The binder covers a surface of a response regulatory domain-containing protein from an Acidobacteriota bacterium, made up of a strand, neighbouring helices and their connecting loops. All structures and outcomes here are computed predictions, untested by experiment.

Target: MQWLGPDIVAKYESSRWPVLLSVCPNLDRMQSREHALLAAGYVVASASTLTAAKEMSQLCQFDIVLLDHECASDDGAKSIQQHHVSVLLESGTTERQLLSHLSQLLQVASASAAVH

Starting nanobody: QVQLVESGGGSVQAGGSLRLSCAASGKTVSNYAMGWFRQAPGKEREGVAALIRRSGSTYYADSVKGRFTVSLDNAKNTVYLQMNSLKPEDTALYYCAAGIVRLSPSGISLVPEYWGQGTQVTVSA

Predicted structure:
Amino acid sequence: MQWLGPDIVAKYESSRWPVLLSVCPNLDRMQSREHALLAAGYVVASASTLTAAKEMSQLCQFDIVLLDHECASDDGAKSIQQHHVSVLLESGTTERQLLSHLSQLLQVASASAAVH
Amino acid sequence: QVQLVESGGGSVQAGGSLRLSCAASGKTVSNYAMGWFRQAPGKEREGVAALIRRSGSTYYADSVKGRFTVSLDNAKNTVYLQMNSLKPEDTALYYCAAGIVRLSPSGISLVPEYWGQGTQVTVSA
Repeated sequence: MQWLGPDIVAKYESSRWPVLLSVCPNLDRMQSREHALLAAGYVVASASTLTAAKEMSQLCQFDIVLLDHECASDDGAKSIQQHHVSVLLESGTTERQLLSHLSQLLQVASASAAVH
Repeated sequence: QVQLVESGGGSVQAGGSLRLSCAASGKTVSNYAMGWFRQAPGKEREGVAALIRRSGSTYYADSVKGRFTVSLDNAKNTVYLQMNSLKPEDTALYYCAAGIVRLSPSGISLVPEYWGQGTQVTVSA
């Protein structure tokens, strides 16, 4: 896929941190969340639809799929959940809380301490 | 399709220990987190412990922290709940569950999709 380009694929394969697929229909929230995750040192790709997320997951192996609350109950999300380790993001969870919870879930070493 | 079978329940005096086992099988089971829930008579089912397969991270209800330990044997696809220092209020039907992780403002929780039949734990004073 064009937006998973060679540079992103190379980082994905060589990253010592979990590689994330972030699915969020709200474009502003998607972009803000992606920026926060990238700043924390994660390798992340974002999709604004479940169709795009499914296509991306067929091209790359993601460690975790983050499902925004606006897409979590859709039938397309069930397919992703059955084939990938998935995490549901409840409404009202701040980006700071997301980063804290992810660090706890993944037990990422001291590298995550660079996030402010 | 995910199937979960609990075992190891029984009766024990307060202060005693029990170990519950949950044998998991099914095509997609490795994509789910695993956990234990319990339901006492007349109460709602509540989460007890959860384990995230990928990281090995574990989570506990406040009422069981320090007394219960959840663990995984990947080779057997079996999740265990070691219950120590048991109290009468731990008496309940214990269920194994498989589900997905939910992140919320208040923390991390397991959203169950598959359930076992349950195994009874009775703690006498």

Numbering is sequential along each chain, not an antibody scheme. The binder's CDR3 loop pairs backbone to backbone with target L88 and E90, while CDR1 lies by target Q82 and CDR2 by target L105. Below, substituted positions belong to the binder and the residues they contact to the target.

## Round 1: CDR2 and CDR3

R54 forms a salt bridge with D63, and G107 grazes H101. How does R to K at position 54, with G to L at 107, compare with the starting design on predicted binding?

Result: Behind it. K54 keeps the bridge and L107 adds nothing, while binder P105 loses contact with T93. Replacing glycine may disturb the loop.

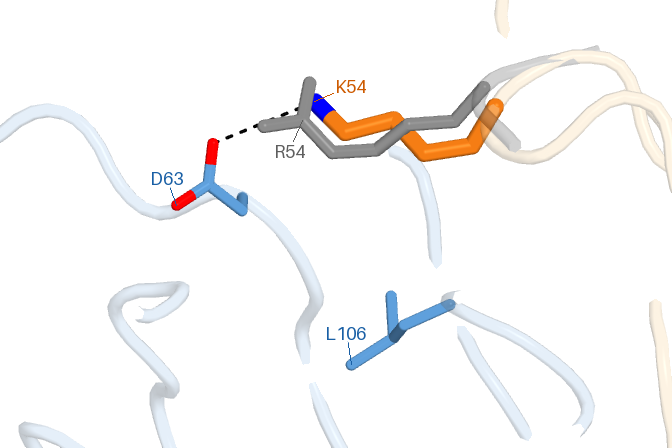
R to K at 54 near target D63 and L106, with the old side chain gray, the new orange and target residues blue. Here and below, any dashes link polar atoms that lie close in one sampled model; a bond that most other predictions lack is treated as absent in the text.

## Round 2: CDR3

I100 rests against Q81 and L88; V101 touches V87 and L105 and pairs with L88's backbone. Say we make I to G at position 100 and V to I at 101: predicted gain, loss or no change?

Result: A large loss, with no reliable placement of the binder. Removing one side chain and enlarging the next may upset the strand pairing.

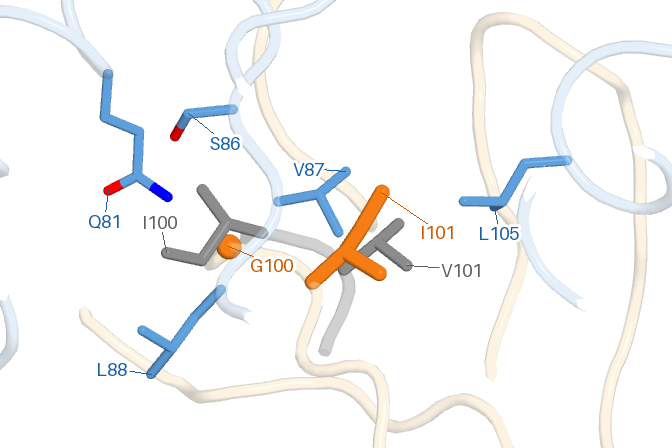
I to G at 100 and V to I at 101, with target Q81, V87, L88 and L105.

## Round 3: CDR3

Alongside I100, L103 nestles among V87, L89, H101 and L105. Does I to V at position 100, with L to F at 103, help predicted binding or hurt it?

Result: It helps, and this becomes the current lead. V100 adds S86, and F103 reaches L98 and L102. Both plausibly fit the largely nonpolar surface more closely, though their contributions cannot be separated.

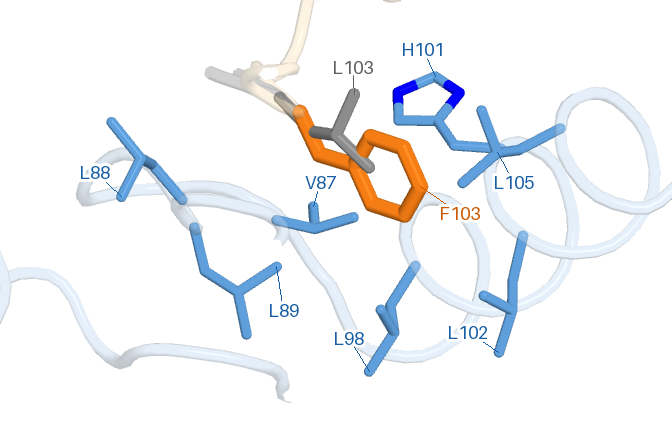
L to F at 103 among target V87, L89, L98, H101, L102 and L105.

## Round 4: CDR1 and CDR3

N31 hydrogen-bonds to Q82's backbone and touches H83 and H84; F103 lies in the hydrophobic pocket. True or false: N to G at position 31, with F to L at 103, costs predicted binding.

Result: True, and heavily. G31 retains a backbone bond to Q82 but leaves both histidines, and L103 gives up L98, L102 and L105. Thinner packing at both sites together may be responsible.

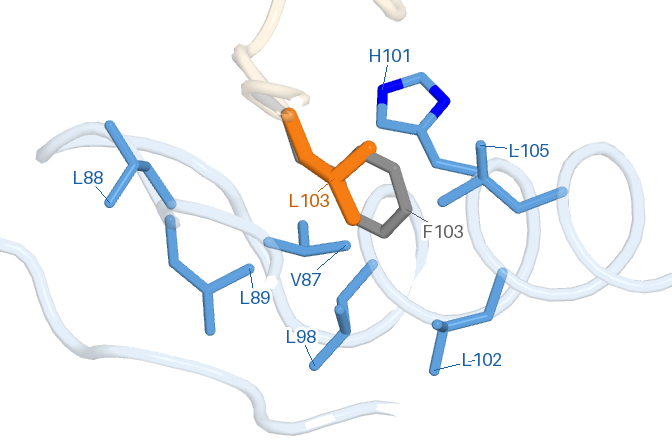
F to L at 103 among target V87, L89, L98, L102 and L105.

## Round 5: CDR3

S104 leans on E90 and bonds through its backbone to H101; I108 touches H101 and Q104. How does S to L at position 104, with I to L at 108, fare against the current lead?

Result: Far behind in predicted binding. The complex is too uncertain to interpret, though leucine may be a poor neighbour for charged E90.

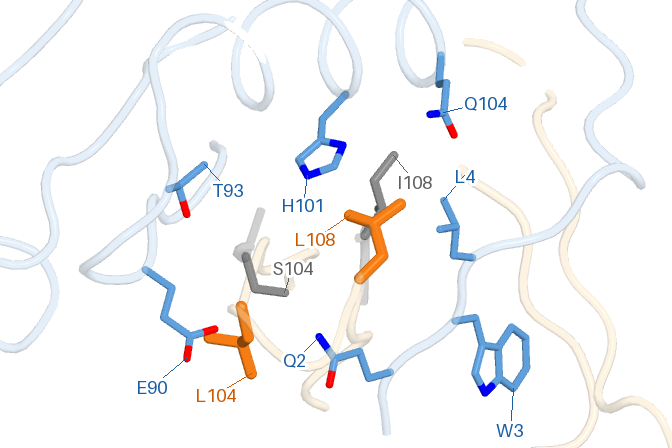
S to L at 104 and I to L at 108, overlaid on the earlier pose near target E90, H101 and Q104.

## Round 6: CDR2 and CDR3

I52 contacts L105, S104 borders E90, and G107 skims H101. Suppose we make I to V at position 52, S to D at 104 and G to A at 107: predicted gain, loss or neither?

Result: A large loss. V52 still meets L105, but the binder shifts and its P105 again leaves T93. D104 puts negative charge beside E90, so repulsion probably contributes.

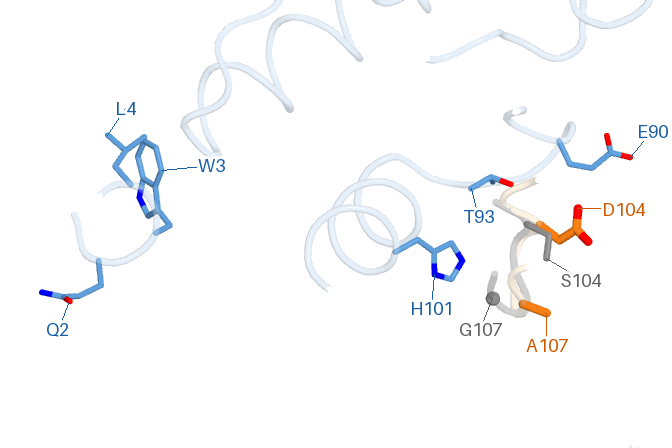
S to D at 104 and G to A at 107, with target E90, T93 and H101.

## Round 7: CDR2 and CDR3

Y59, S109 and L110 have no persistent target contacts in the current lead. Are Y to I at position 59, S to H at 109 and L to R at 110 a predicted asset or liability?

Result: A serious liability, leaving no dependable pose. Contacts do not explain it; these residues might support the loops' shape.

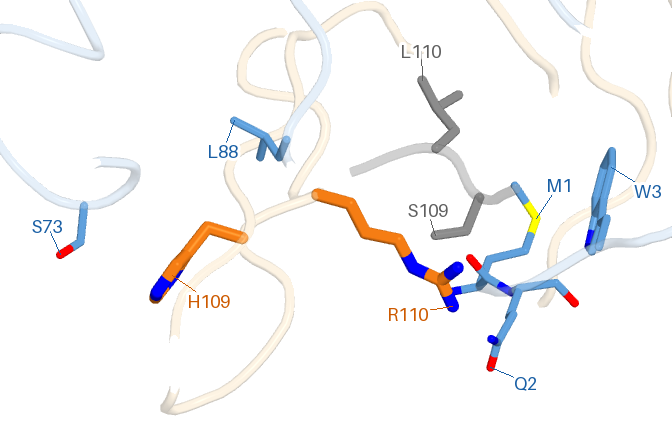
S to H at 109 and L to R at 110, overlaid on the earlier pose near target M1, Q2, W3 and L88.

## Round 8: CDR1 and CDR3

Y32 brushes Q81 and Q82, while S106 and S109 make no lasting contact. True or false: Y to R at position 32, S to D at 106 and S to R at 109 weaken predicted binding.

Result: True, greatly. None of the new charges finds a partner. Binder S104 even gains a hydrogen bond to E90, so the contacts leave the drop unexplained.

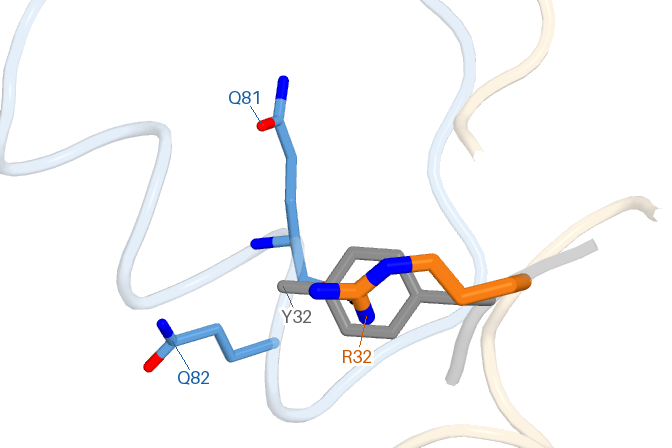
Y to R at 32 beside target Q81 and Q82.

## Round 9: CDR2 and CDR3

R54 bridges to D63 and touches L106; S104 sits against E90. Where does R to V at position 54, with S to H at 104, stand against the current lead?

Result: Roughly level in predicted binding, and the lead stays. The pose shifts, V54 only grazes V85, and H104 hydrogen-bonds to E90. The salt bridge may be dispensable, or its loss offset.

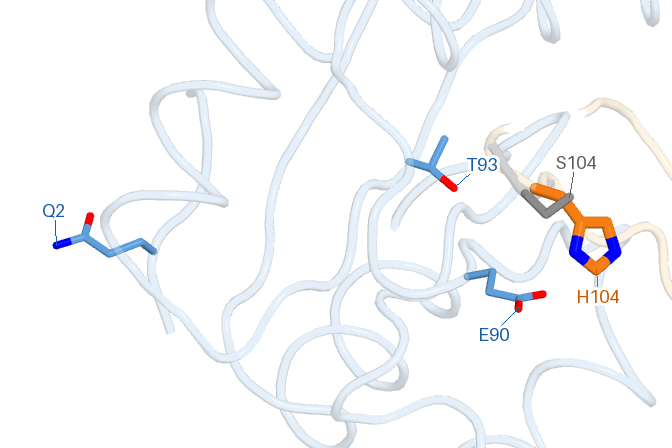
S to H at 104 near target E90 and T93.

## Round 10: CDR3

V100 contacts Q81, S86 and L88; P105 rests on G92 and T93 and bonds to Q97; G107 skims H101. Say we make V to I at position 100, P to L at 105 and G to Y at 107: predicted gain, loss or neither?

Result: A large loss, without a credible pose. The starting design accommodates I100, so suspicion falls on the proline and glycine, which probably shape the turn.

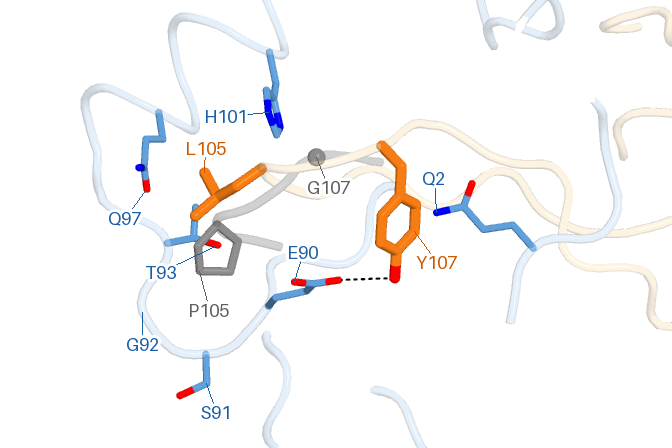
P to L at 105 and G to Y at 107, with target G92, T93, Q97 and H101.

## Round 11: CDR2 and CDR3

G56 has no regular target contact, and S104 adjoins E90. Does G to R at position 56, with S to N at 104, improve or impair predicted binding?

Result: It impairs it. R56 finds no partner and N104 keeps serine's contacts, so the cause is unclear.

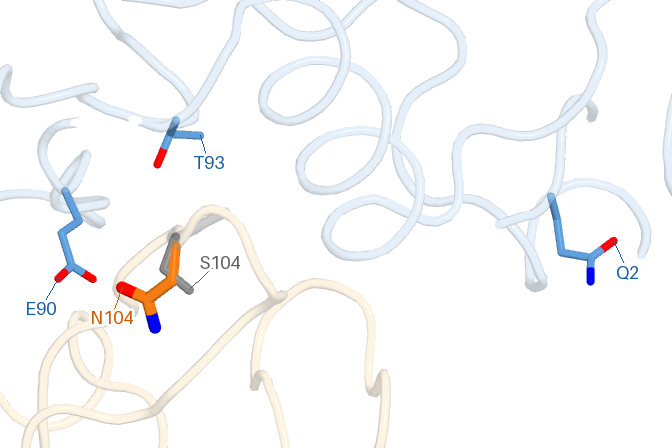
S to N at 104 near target E90 and T93.

## Round 12: CDR3

F103 reaches L98, L102 and L105, with S104 next to E90. True or false: F to L at position 103, with S to R at 104, sacrifices predicted binding.

Result: True, by a wide margin. L103 loses those leucines. R104 forms a salt bridge with E90, but complementary charge apparently does not guarantee a good fit.

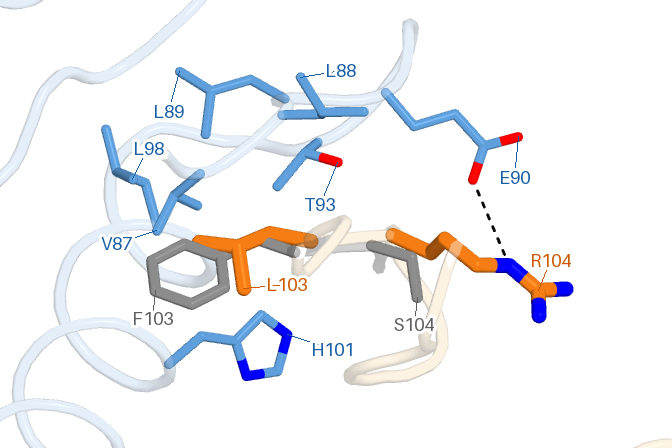
F to L at 103 and S to R at 104, with target L89, E90, L98 and H101.

## Round 13: CDR3

V100 lies on Q81, S86 and L88, F103 occupies the pocket, and E113 forms a salt bridge with K78. How do V to G at position 100, F to L at 103 and E to D at 113 measure up to the current lead?

Result: Far behind in predicted binding. G100 leaves L88, L103 misses L98 and L102, and the shorter D113 trades its bridge for a hydrogen bond to Q81. Lost packing at 100 is a suspect, as in round 2.

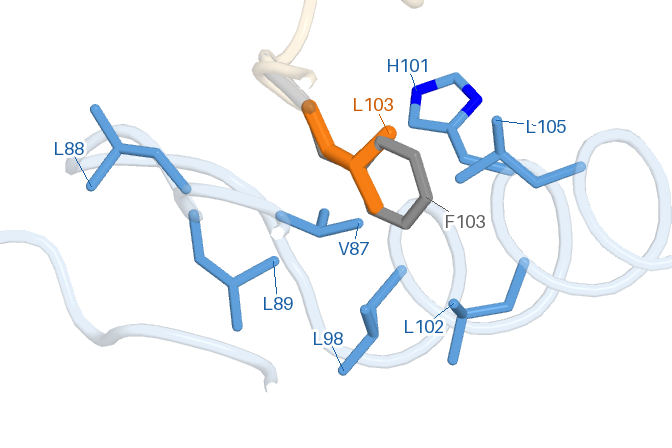
F to L at 103 amid target V87, L89, L98, H101 and L102.

## Round 14: CDR3

V100 sits against the strand, S106 has no stable contact, and Y114 brushes Q82. Suppose we make V to T at position 100, S to G at 106 and Y to N at 114: predicted gain, loss or neither?

Result: A large loss. T100 hydrogen-bonds to S86's backbone, but the pose shifts, and binder T28 and N31 lose their hold on Q82. The new polar bond probably cannot repay that displacement.

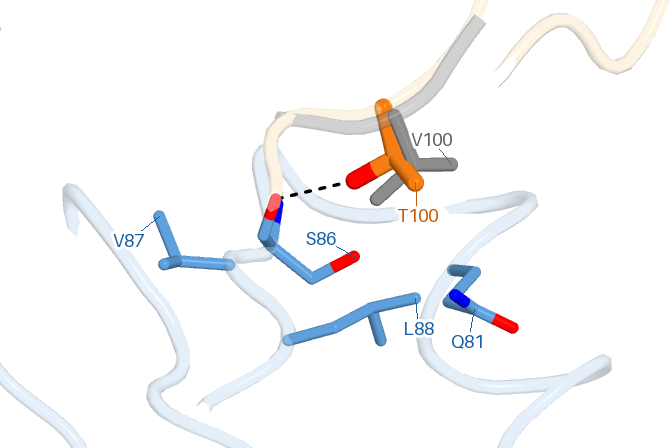
V to T at 100 with target Q81, S86 and L88.

## Round 15: all three CDRs

S30 grazes V85, R54 pairs with D63 and touches L106, and F103 fills the pocket. Do S to G at position 30, R to I at 54 and F to L at 103 help or hinder predicted binding?

Result: They help, and this becomes the current lead. G30 still grazes V85, while I54 exchanges the salt bridge for packing against D63 and I64. L103 makes fewer contacts, but binder I108 gains L105 and binder S57 settles against Q107. Nonpolar packing at 54 may contribute, though no substitution is isolated. Phenylalanine at 103 appears optional in this setting.

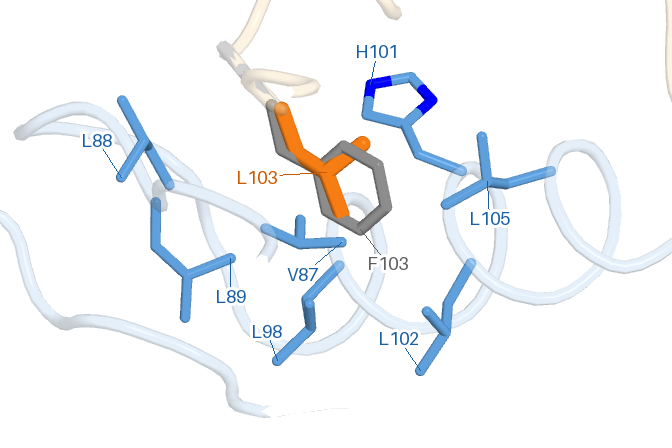
F to L at 103 within target V87, L89, L98, H101 and L105.

## What this target wants

The round 15 design is the best overall, predicted to bind far better than the start. It carries S to G at position 30, R to I at 54 and I to V at 100.

Final nanobody: QVQLVESGGGSVQAGGSLRLSCAASGKTVGNYAMGWFRQAPGKEREGVAALIRISGSTYYADSVKGRFTVSLDNAKNTVYLQMNSLKPEDTALYYCAAGVVRLSPSGISLVPEYWGQGTQVTVSA

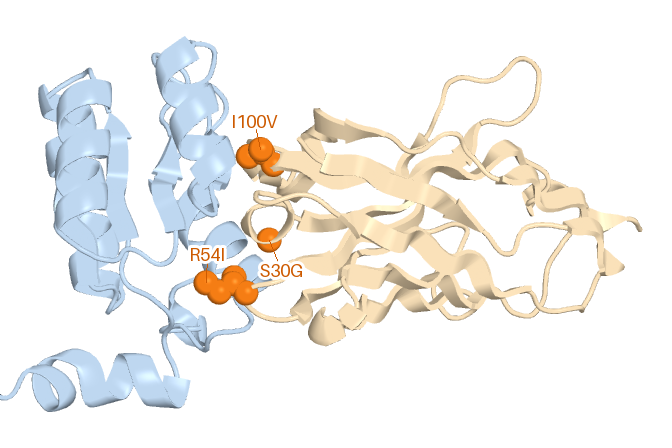
The final complex, with the target pale blue, the binder pale orange and side chains that differ from the start as orange spheres.

The predictions favor a CDR3 that pairs with the backbone of target L88 and E90, with a compact nonpolar side chain at binder 100, valine at 101, and leucine or phenylalanine at 103 facing target V87, L89 and H101. Binder I52 and I108 cover target L105, and isoleucine suits 54, beside target D63 and I64. Polar anchors complete the modelled interface: binder N31 to target Q82, S55 and S57 to the backbone of target L105, and binder R102 and E113 to target E90 and K78, respectively.

They also favor keeping serine at binder 104, where histidine may be tolerated, along with P105 and G107. Avoid glycine at 100, negative charge beside target E90, and new charges that lack partners. These cautions are inferences, since every round combines substitutions.